Student: The target is a bacterial pyridoxamine 5'-phosphate oxidase, with this sequence: MSQLSMTSEQREKFLADVHVGVIAVDRDGRAPLAVPIWYGYEPGGQPYVWTGRGSLKERLIRAAGRFSLVAQDEKPPYRYVSVEGPAEFDEAPTADVVRGLAARYLPAEEVDGFVEQAYDDNAIVIRMRPEHWLSVDYGKGA

The starting binder is a nanobody: DVQLQASGGGSVQAGGSLRLSCVASQNISGSPFAGWYRQVPGSQRERVALIVKIVTEYAGSVEGRFTISRDNAKNSIYLQMNNLKPEDSAVYYCRAYFGRDYWGQGTQVTVSS

Predicted starting complex, target first:
Amino acid sequence: MSQLSMTSEQREKFLADVHVGVIAVDRDGRAPLAVPIWYGYEPGGQPYVWTGRGSLKERLIRAAGRFSLVAQDEKPPYRYVSVEGPAEFDEAPTADVVRGLAARYLPAEEVDGFVEQAYDDNAIVIRMRPEHWLSVDYGKGA
Amino acid sequence: DVQLQASGGGSVQAGGSLRLSCVASQNISGSPFAGWYRQVPGSQRERVALIVKIVTEYAGSVEGRFTISRDNAKNSIYLQMNNLKPEDSAVYYCRAYFGRDYWGQGTQVTVSS
Repeated sequence: MSQLSMTSEQREKFLADVHVGVIAVDRDGRAPLAVPIWYGYEPGGQPYVWTGRGSLKERLIRAAGRFSLVAQDEKPPYRYVSVEGPAEFDEAPTADVVRGLAARYLPAEEVDGFVEQAYDDNAIVIRMRPEHWLSVDYGKGA
Repeated sequence: DVQLQASGGGSVQAGGSLRLSCVASQNISGSPFAGWYRQVPGSQRERVALIVKIVTEYAGSVEGRFTISRDNAKNSIYLQMNNLKPEDSAVYYCRAYFGRDYWGQGTQVTVSS
């Protein structure tokens, strides 16, 4: 079991690679919310997501004070990283943060058009301080 | 030149449903992202929904009631609007990106109490 776990450097590098993430957020009286989401991350830093003020994601993360983020490979060798921790809110992100996030997932020529459509005064960025990690790399099969 | 034709608006009582459609004159699969916006006279146009691949974003006032979707085979973007409220009354506009932004002409939604 421990031989399949990633080192800290490996799991941070995996998370920094491009994956469509899934966040999971506790929800009182119901199963947690779990949805696909774009996220940003640099090794050693805080993962972050962008959403609109008043969104279900924003309301639930604010109420719970924390969330989980999962990224995975969908083809062999299978790998995944799950990380969770307290949430921190940037109530007035600049367009550059949303642009940087979009640049992970869109071809460069589409990024400015996306930011013009997606960014407005209701944008909020939610960061997470990593506290607990779970990771598996089945390609380590040693 | 791309044209977007929005339709499906109308009058409905509160609690009702409407489905808005937006048909593109070009293959919608070439648009990486699209959205629905609404505008009440005297106010700025506000984004109601956005779709980029599998990721969606909704205005907080409509989340759980409205669903954006796309059907590339029909060159269409949809907004399914359930449990409508009088405050949802507005002109609804679709927006799609084909190298630049294109807007539909709008379709009126009127919800009476």

Where do they meet?

Tutor: The site spans target strands around Trp38 and Trp50, nearby loops, and helices carrying Lys57, Phe114 and Gln117. Numbering is sequential along each chain, not by an antibody scheme. All structures and effects here are computed predictions, and real binding may differ.

Student: Every replacement is in the binder, and the starting sequence is our working design. What does valine 55 to alanine do? This CDR2 valine rests on the target's Ile37 and Trp38.

Tutor: It is expected to reduce affinity sharply, and the mutant has no reliable pose. Alanine is probably too short to cover that hydrophobic patch.

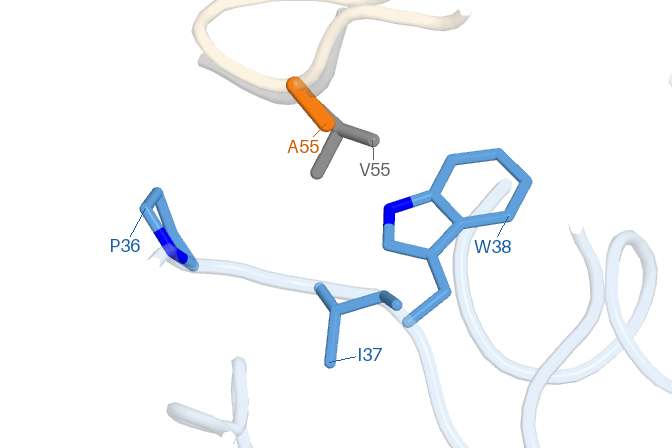
Valine 55 to alanine beside the target's Pro36, Ile37 and Trp38, with the old side chain gray, the new one orange and the target blue. In every panel, a dashed line is a polar contact in that particular model; the text goes by what most predictions agree on, which may be fewer bonds.

Student: What about phenylalanine 33 to valine with glutamate 57 to leucine? Phe33, in CDR1, touches the target's Leu106, Gly113, Phe114 and Gln117. Glu57, in CDR2, lies against target Trp50, hydrogen-bonds to Thr51 and forms a salt bridge with Lys57.

Tutor: The pair is predicted to diminish binding greatly. No dependable complex emerges; losing either the ring or the charge could be responsible.

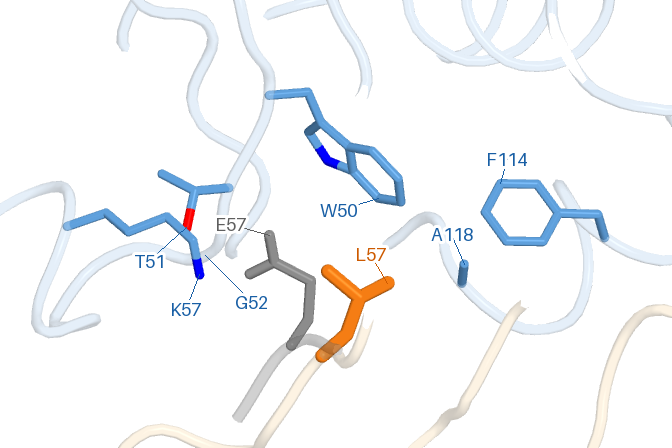
Glutamate 57 to leucine near the target's Trp50, Thr51 and Lys57.

Student: And phenylalanine 33 to tyrosine with isoleucine 54 to threonine? Ile54 sits on the target's Pro36.

Tutor: Expected affinity falls steeply, and the pose is uncertain. Both replacements bring a hydroxyl to a largely nonpolar contact, where shedding water may be costly.

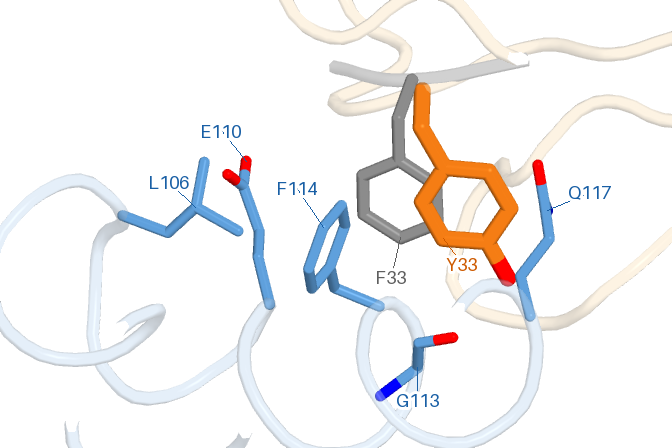
Phenylalanine 33 to tyrosine, overlaid on the working design's pose, near target Leu106 and Phe114.

Student: Take valine 55 to tryptophan with tyrosine 58 to methionine. Tyr58 only grazes the target's Ser55.

Tutor: Predicted binding is essentially unchanged, so the working design stays. Trp55 keeps the target's Ile37 and Trp38 and reaches its Trp50, while Met58 remains marginal. There seems to be room for a large ring, but extra contact need not bring a gain.

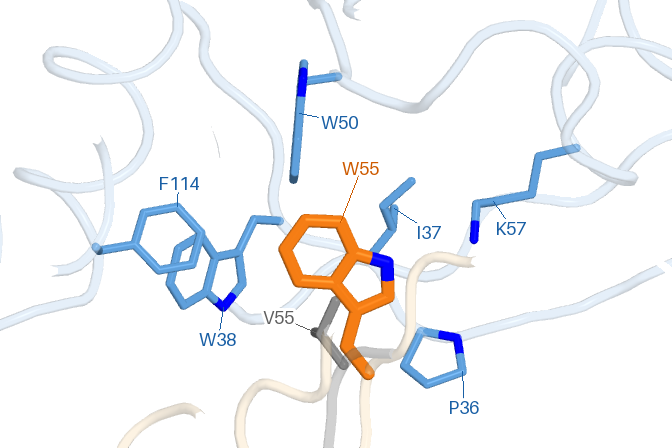
Valine 55 to tryptophan among the target's Ile37, Trp38 and Trp50.

Student: What if the only replacement is phenylalanine 33 to lysine, at the contact with target Leu106 and Phe114?

Tutor: That is expected to reduce affinity drastically, leaving no credible pose. A flexible, charged chain is probably a poor substitute for a flat ring on these hydrophobic residues.

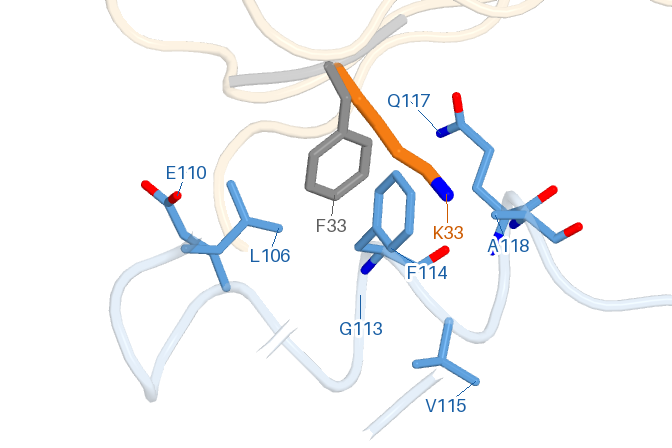
Phenylalanine 33 to lysine, overlaid on the working design's pose, near target Leu106, Gly113 and Phe114.

Student: How about valine 55 to phenylalanine with arginine 95 to tyrosine? Arg95, in CDR3, leans on the target's Gln117.

Tutor: Together they are predicted to diminish binding, and the placement is unreliable. Since tryptophan is tolerated at 55, I suspect the arginine's loss, though nothing isolates it.

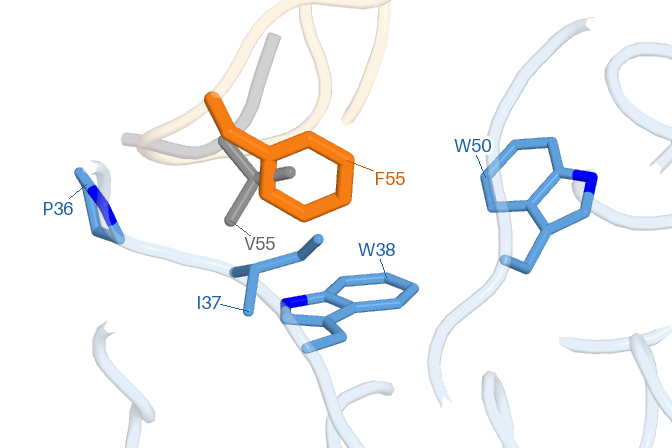
Valine 55 to phenylalanine near the target's Ile37, Trp38 and Trp50.

Student: Consider glycine 35 to arginine with glutamate 57 to aspartate. Gly35 hydrogen-bonds through its backbone to the target's Gln117.

Tutor: Affinity is expected to drop, with no settled pose. Arginine may crowd that close approach, or the shorter aspartate may struggle to reach the target's Thr51 and Lys57.

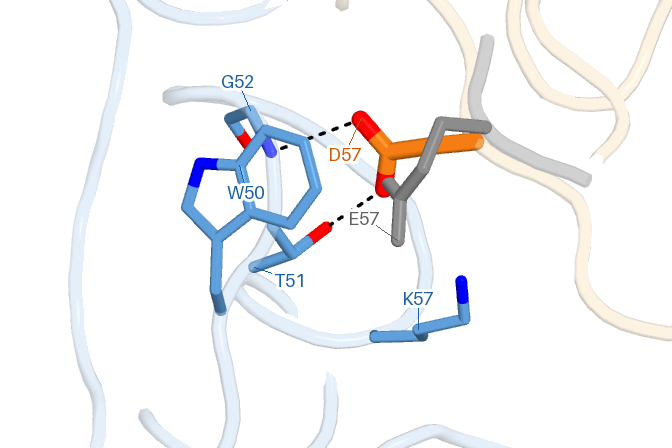
Glutamate 57 to aspartate beside the target's Thr51 and Lys57.

Student: What of leucine 50 to isoleucine with tyrosine 97 to phenylalanine? Leu50 meets the target's Phe114, Gln117 and Ala118, and Tyr97, in CDR3, meets its Glu110 and Gly113.

Tutor: Though conservative, these are predicted to diminish binding severely. Without a trustworthy pose, I can't tell whether the shifted branch or the missing hydroxyl matters more.

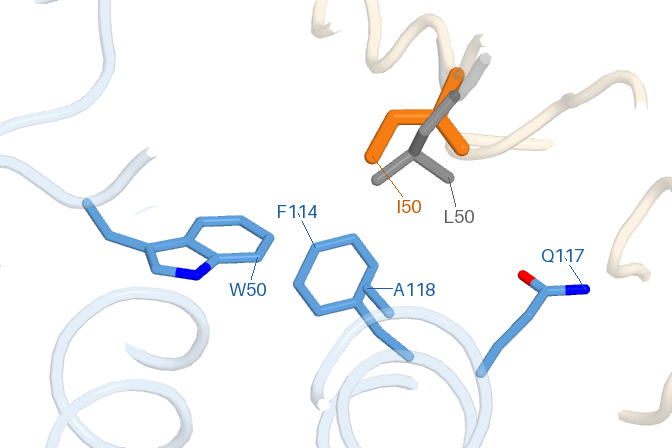
Leucine 50 to isoleucine near the target's Phe114, Gln117 and Ala118.

Student: And proline 32 to tyrosine? The proline lies against the target's Glu110.

Tutor: It is expected to reduce affinity. Tyr32 adds the target's Leu106 and Pro107, but binder Arg47 loses its hydrogen bond to target Gln117, and the binder's Leu50 and Glu57 each lose some packing. The bulky ring may nudge the whole nanobody out of position.

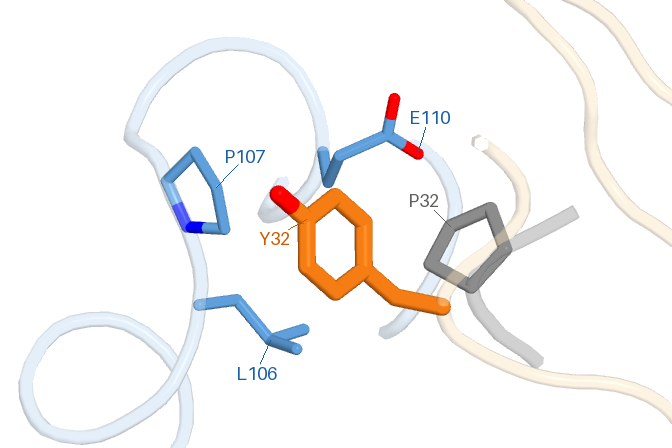
Proline 32 to tyrosine near the target's Leu106, Pro107 and Glu110.

Student: Suppose we combine phenylalanine 33 to tryptophan, alanine 34 to tyrosine and aspartate 101 to glycine. Ala34 brushes the target's Gln117, and Asp101, in CDR3, sits near its similarly charged Glu116.

Tutor: Predicted binding weakens, and no clear pose forms. Adjacent large rings may overfill the space, masking any relief from removing the charge.

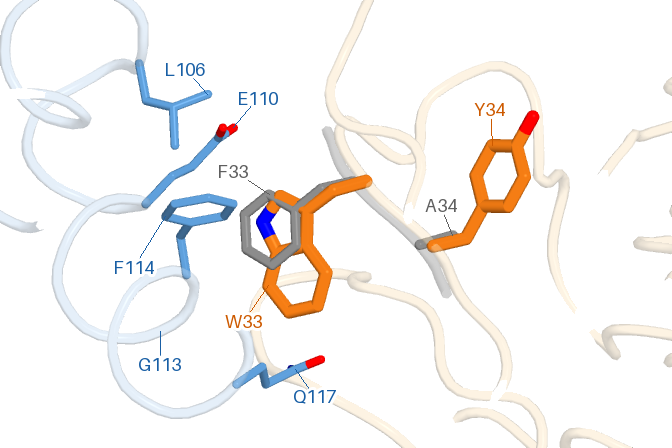
Phenylalanine 33 to tryptophan and alanine 34 to tyrosine near target Phe114 and Gln117.

Student: What about alanine 34 to histidine with isoleucine 54 to valine, beside target Gln117 and Pro36 respectively?

Tutor: This mutant is expected to enhance affinity and becomes the working design. His34 still only brushes Gln117, and Val54 stays on Pro36. Binder Asp101 now meets target Gln117, while binder Phe33 and Leu50 each give up some packing. The contacts don't explain the gain or single out either replacement.

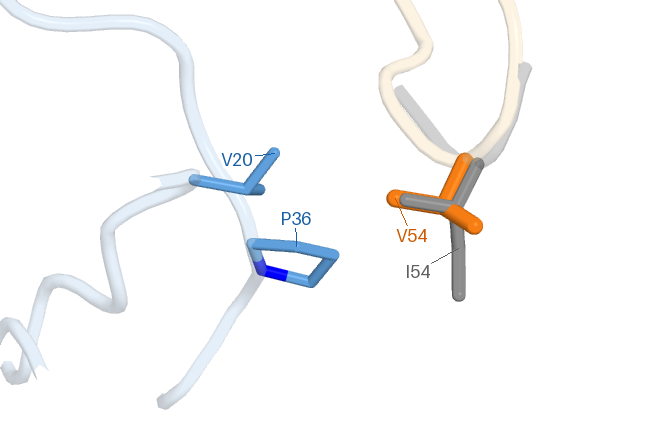
Isoleucine 54 to valine near the target's Val20 and Pro36.

Student: From there, what do threonine 56 to isoleucine and glutamate 57 to proline do? Thr56 makes a backbone hydrogen bond to the target's Lys57, and Glu57 now also bonds to the backbone of target Gly52.

Tutor: A large loss of binding is predicted, with no convincing pose. Proline cannot supply glutamate's polar contacts and may also distort the binder's backbone.

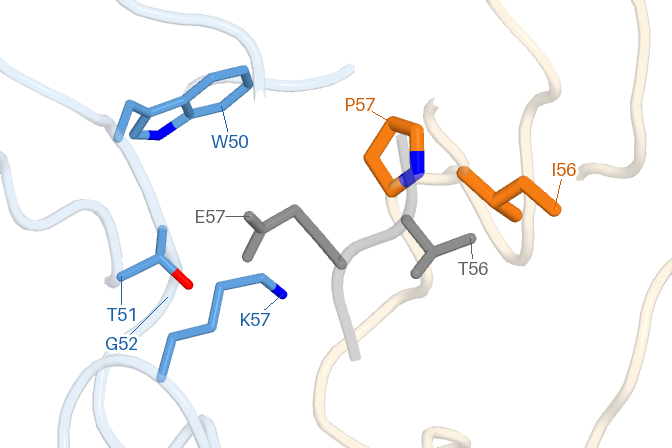
Threonine 56 to isoleucine and glutamate 57 to proline near target Thr51, Gly52 and Lys57.

Student: And phenylalanine 33 to aspartate, valine 52 to proline and aspartate 101 to glutamate? Phe33 and Val52 share the target's Phe114, Val52 also touches its Trp38, and Asp101 hydrogen-bonds to its Gln117.

Tutor: They are expected to reduce affinity heavily, and the complex is poorly defined. An acid against the target's Phe114 is a plausible cause, as is proline reshaping CDR2.

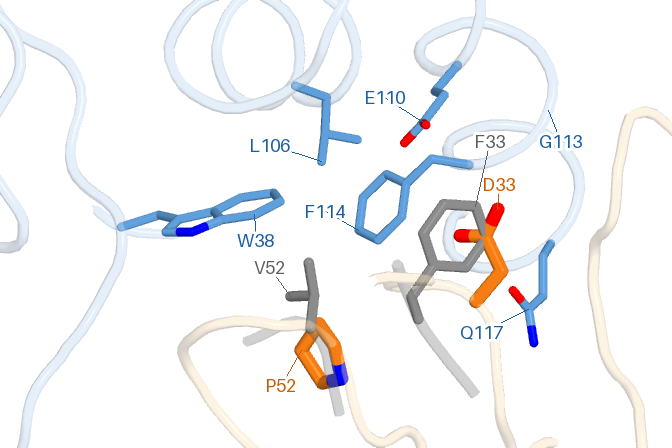
Phenylalanine 33 to aspartate and valine 52 to proline near target Trp38 and Phe114.

Student: What about tyrosine 97 to histidine alone? The tyrosine covers the target's Glu110 and Gly113 and now hydrogen-bonds to the backbone of its Glu109.

Tutor: That is predicted to diminish binding substantially. His97 bonds to target Glu110 but loses Glu109 and Gly113, and binder Lys53 loses a hydrogen bond to target Tyr105. Tyrosine's reach and hydroxyl probably both matter, which would also fit the mutant containing Phe97.

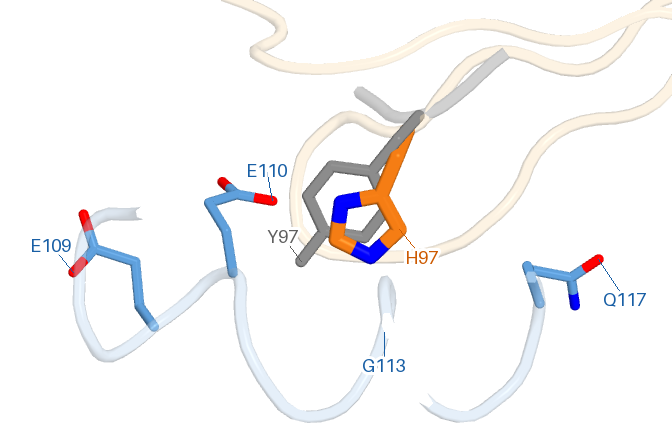
Tyrosine 97 to histidine near the target's Glu109, Glu110 and Gly113.

Student: Take phenylalanine 33 to threonine, valine 52 to isoleucine and arginine 95 to histidine, all residues facing target Phe114 or Gln117.

Tutor: Expected affinity is much lower, with no reliable placement. The causes can't be separated, but every mutant lacking Phe33 fares worse, suggesting a close fit for that ring.

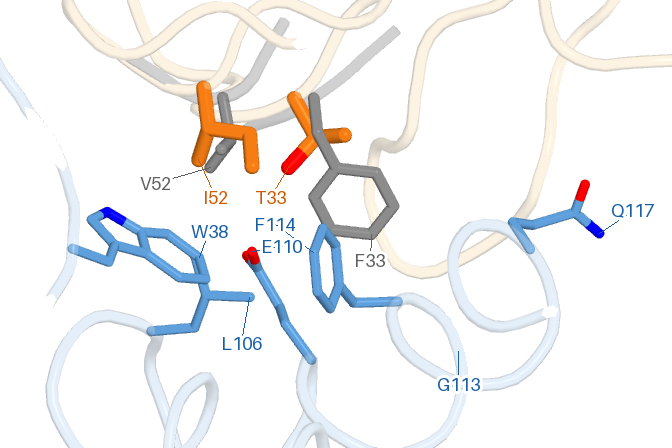
Phenylalanine 33 to threonine and valine 52 to isoleucine near target Trp38 and Phe114.

Student: How do leucine 50 to arginine and aspartate 101 to arginine fare? Leu50 currently touches the target's Phe114 and Ala118, and Asp101 its Gln117.

Tutor: Binding is predicted to diminish sharply, and the pose is doubtful. Arg101 could in principle pair with target Glu116, but burying a charge at binder position 50 may outweigh that.

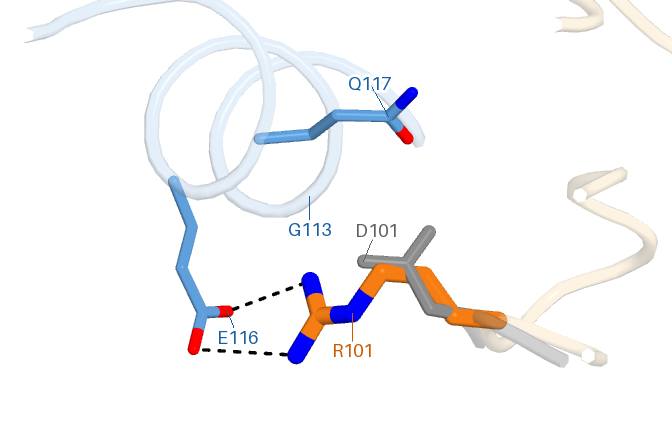
Aspartate 101 to arginine near the target's Glu116 and Gln117.

Student: And aspartate 101 to leucine alone, at that same contact with target Gln117?

Tutor: It is predicted to boost binding, so it joins the working design. Leu101 lies across the target's Gly113, Glu116 and Gln117. Binder Arg47 gains a salt bridge with target Asp120, although binder Phe33 and Arg95 stop packing against Gln117. Leucine probably helps by removing a negative charge near Glu116 while covering the helix surface.

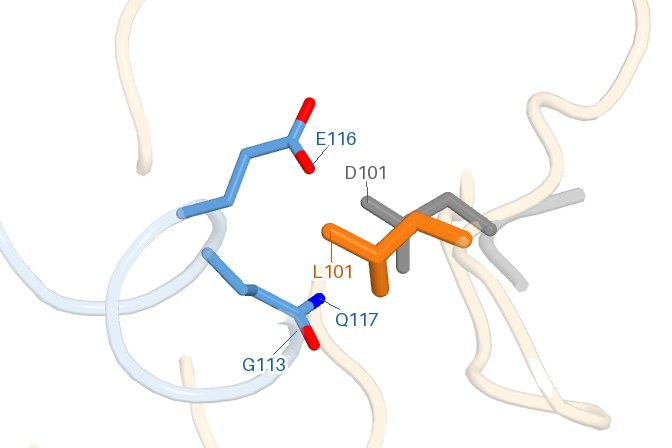
Aspartate 101 to leucine beside the target's Gly113, Glu116 and Gln117.

Student: What about serine 31 to valine, lysine 53 to glycine and valine 55 to isoleucine? Ser31 has no consistent target contact, Lys53 skims target Tyr105, and Val55 rests on target Ile37 and Trp38.

Tutor: The combination is expected to enhance affinity and is kept. Ile55 extends to the target's Pro36, while Val31 and Gly53 make no lasting contact, and binder Thr56 loses its backbone bond to target Lys57. Fuller hydrophobic coverage may explain the gain, but no replacement is isolated.

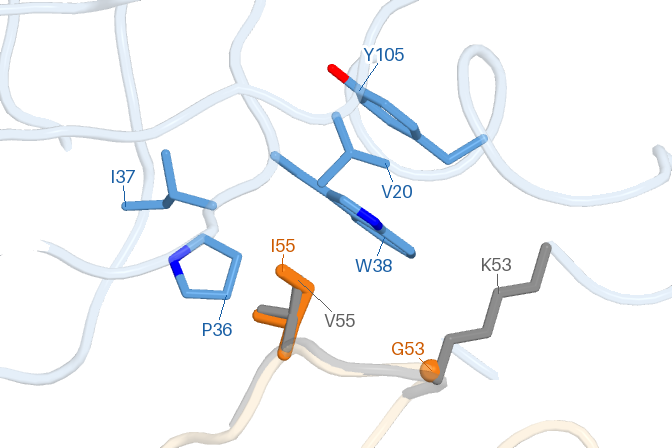
Valine 55 to isoleucine and lysine 53 to glycine near target Pro36, Ile37, Trp38 and Tyr105.

Student: Which design is best overall?

Tutor: This latest one, carrying Val31, His34, Gly53, Val54, Ile55 and Leu101. It has a confidently modelled interface and is predicted to bind far better than the start: DVQLQASGGGSVQAGGSLRLSCVASQNISGVPFHGWYRQVPGSQRERVALIVGVITEYAGSVEGRFTISRDNAKNSIYLQMNNLKPEDSAVYYCRAYFGRLYWGQGTQVTVSS

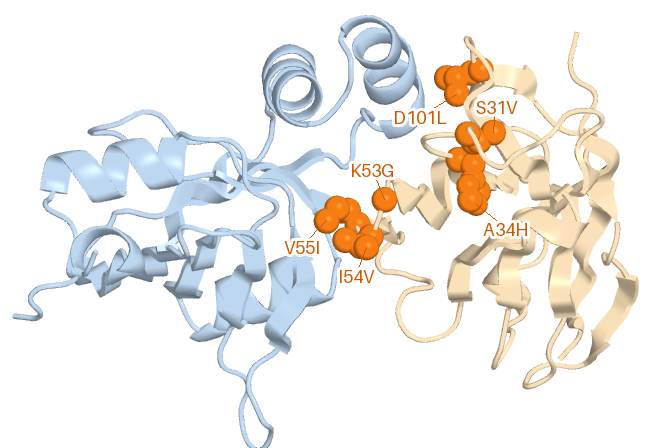
The final complex, with the target pale blue, the binder pale orange and side chains differing from the start as orange spheres.

Student: So what does this target want from a binder?

Tutor: The predictions favor hydrophobic coverage of two areas. The target's helical face around Gly113, Phe114 and Gln117 takes the binder's Phe33, Leu50, Tyr97 and Leu101. The target's Pro36, Ile37 and Trp38 suit branched nonpolar side chains at binder positions 52, 54 and 55.

Polar contacts surround these areas. Binder Glu57 engages target Thr51, Gly52 and Lys57, and binder Tyr97 bonds to the backbone of target Glu109. The framework's Tyr37 and Arg47 hold the backbone of target Gln117, while binder Arg47 and Arg95 pair with target Asp120 and Glu116 respectively.

Single replacements argue against alanine at binder position 55, lysine at 33, tyrosine at 32, histidine at 97 and aspartate at 101. Combined mutants suggest, less firmly, avoiding other departures from Phe33 and any change to Leu50, Val52, Glu57 or Arg95.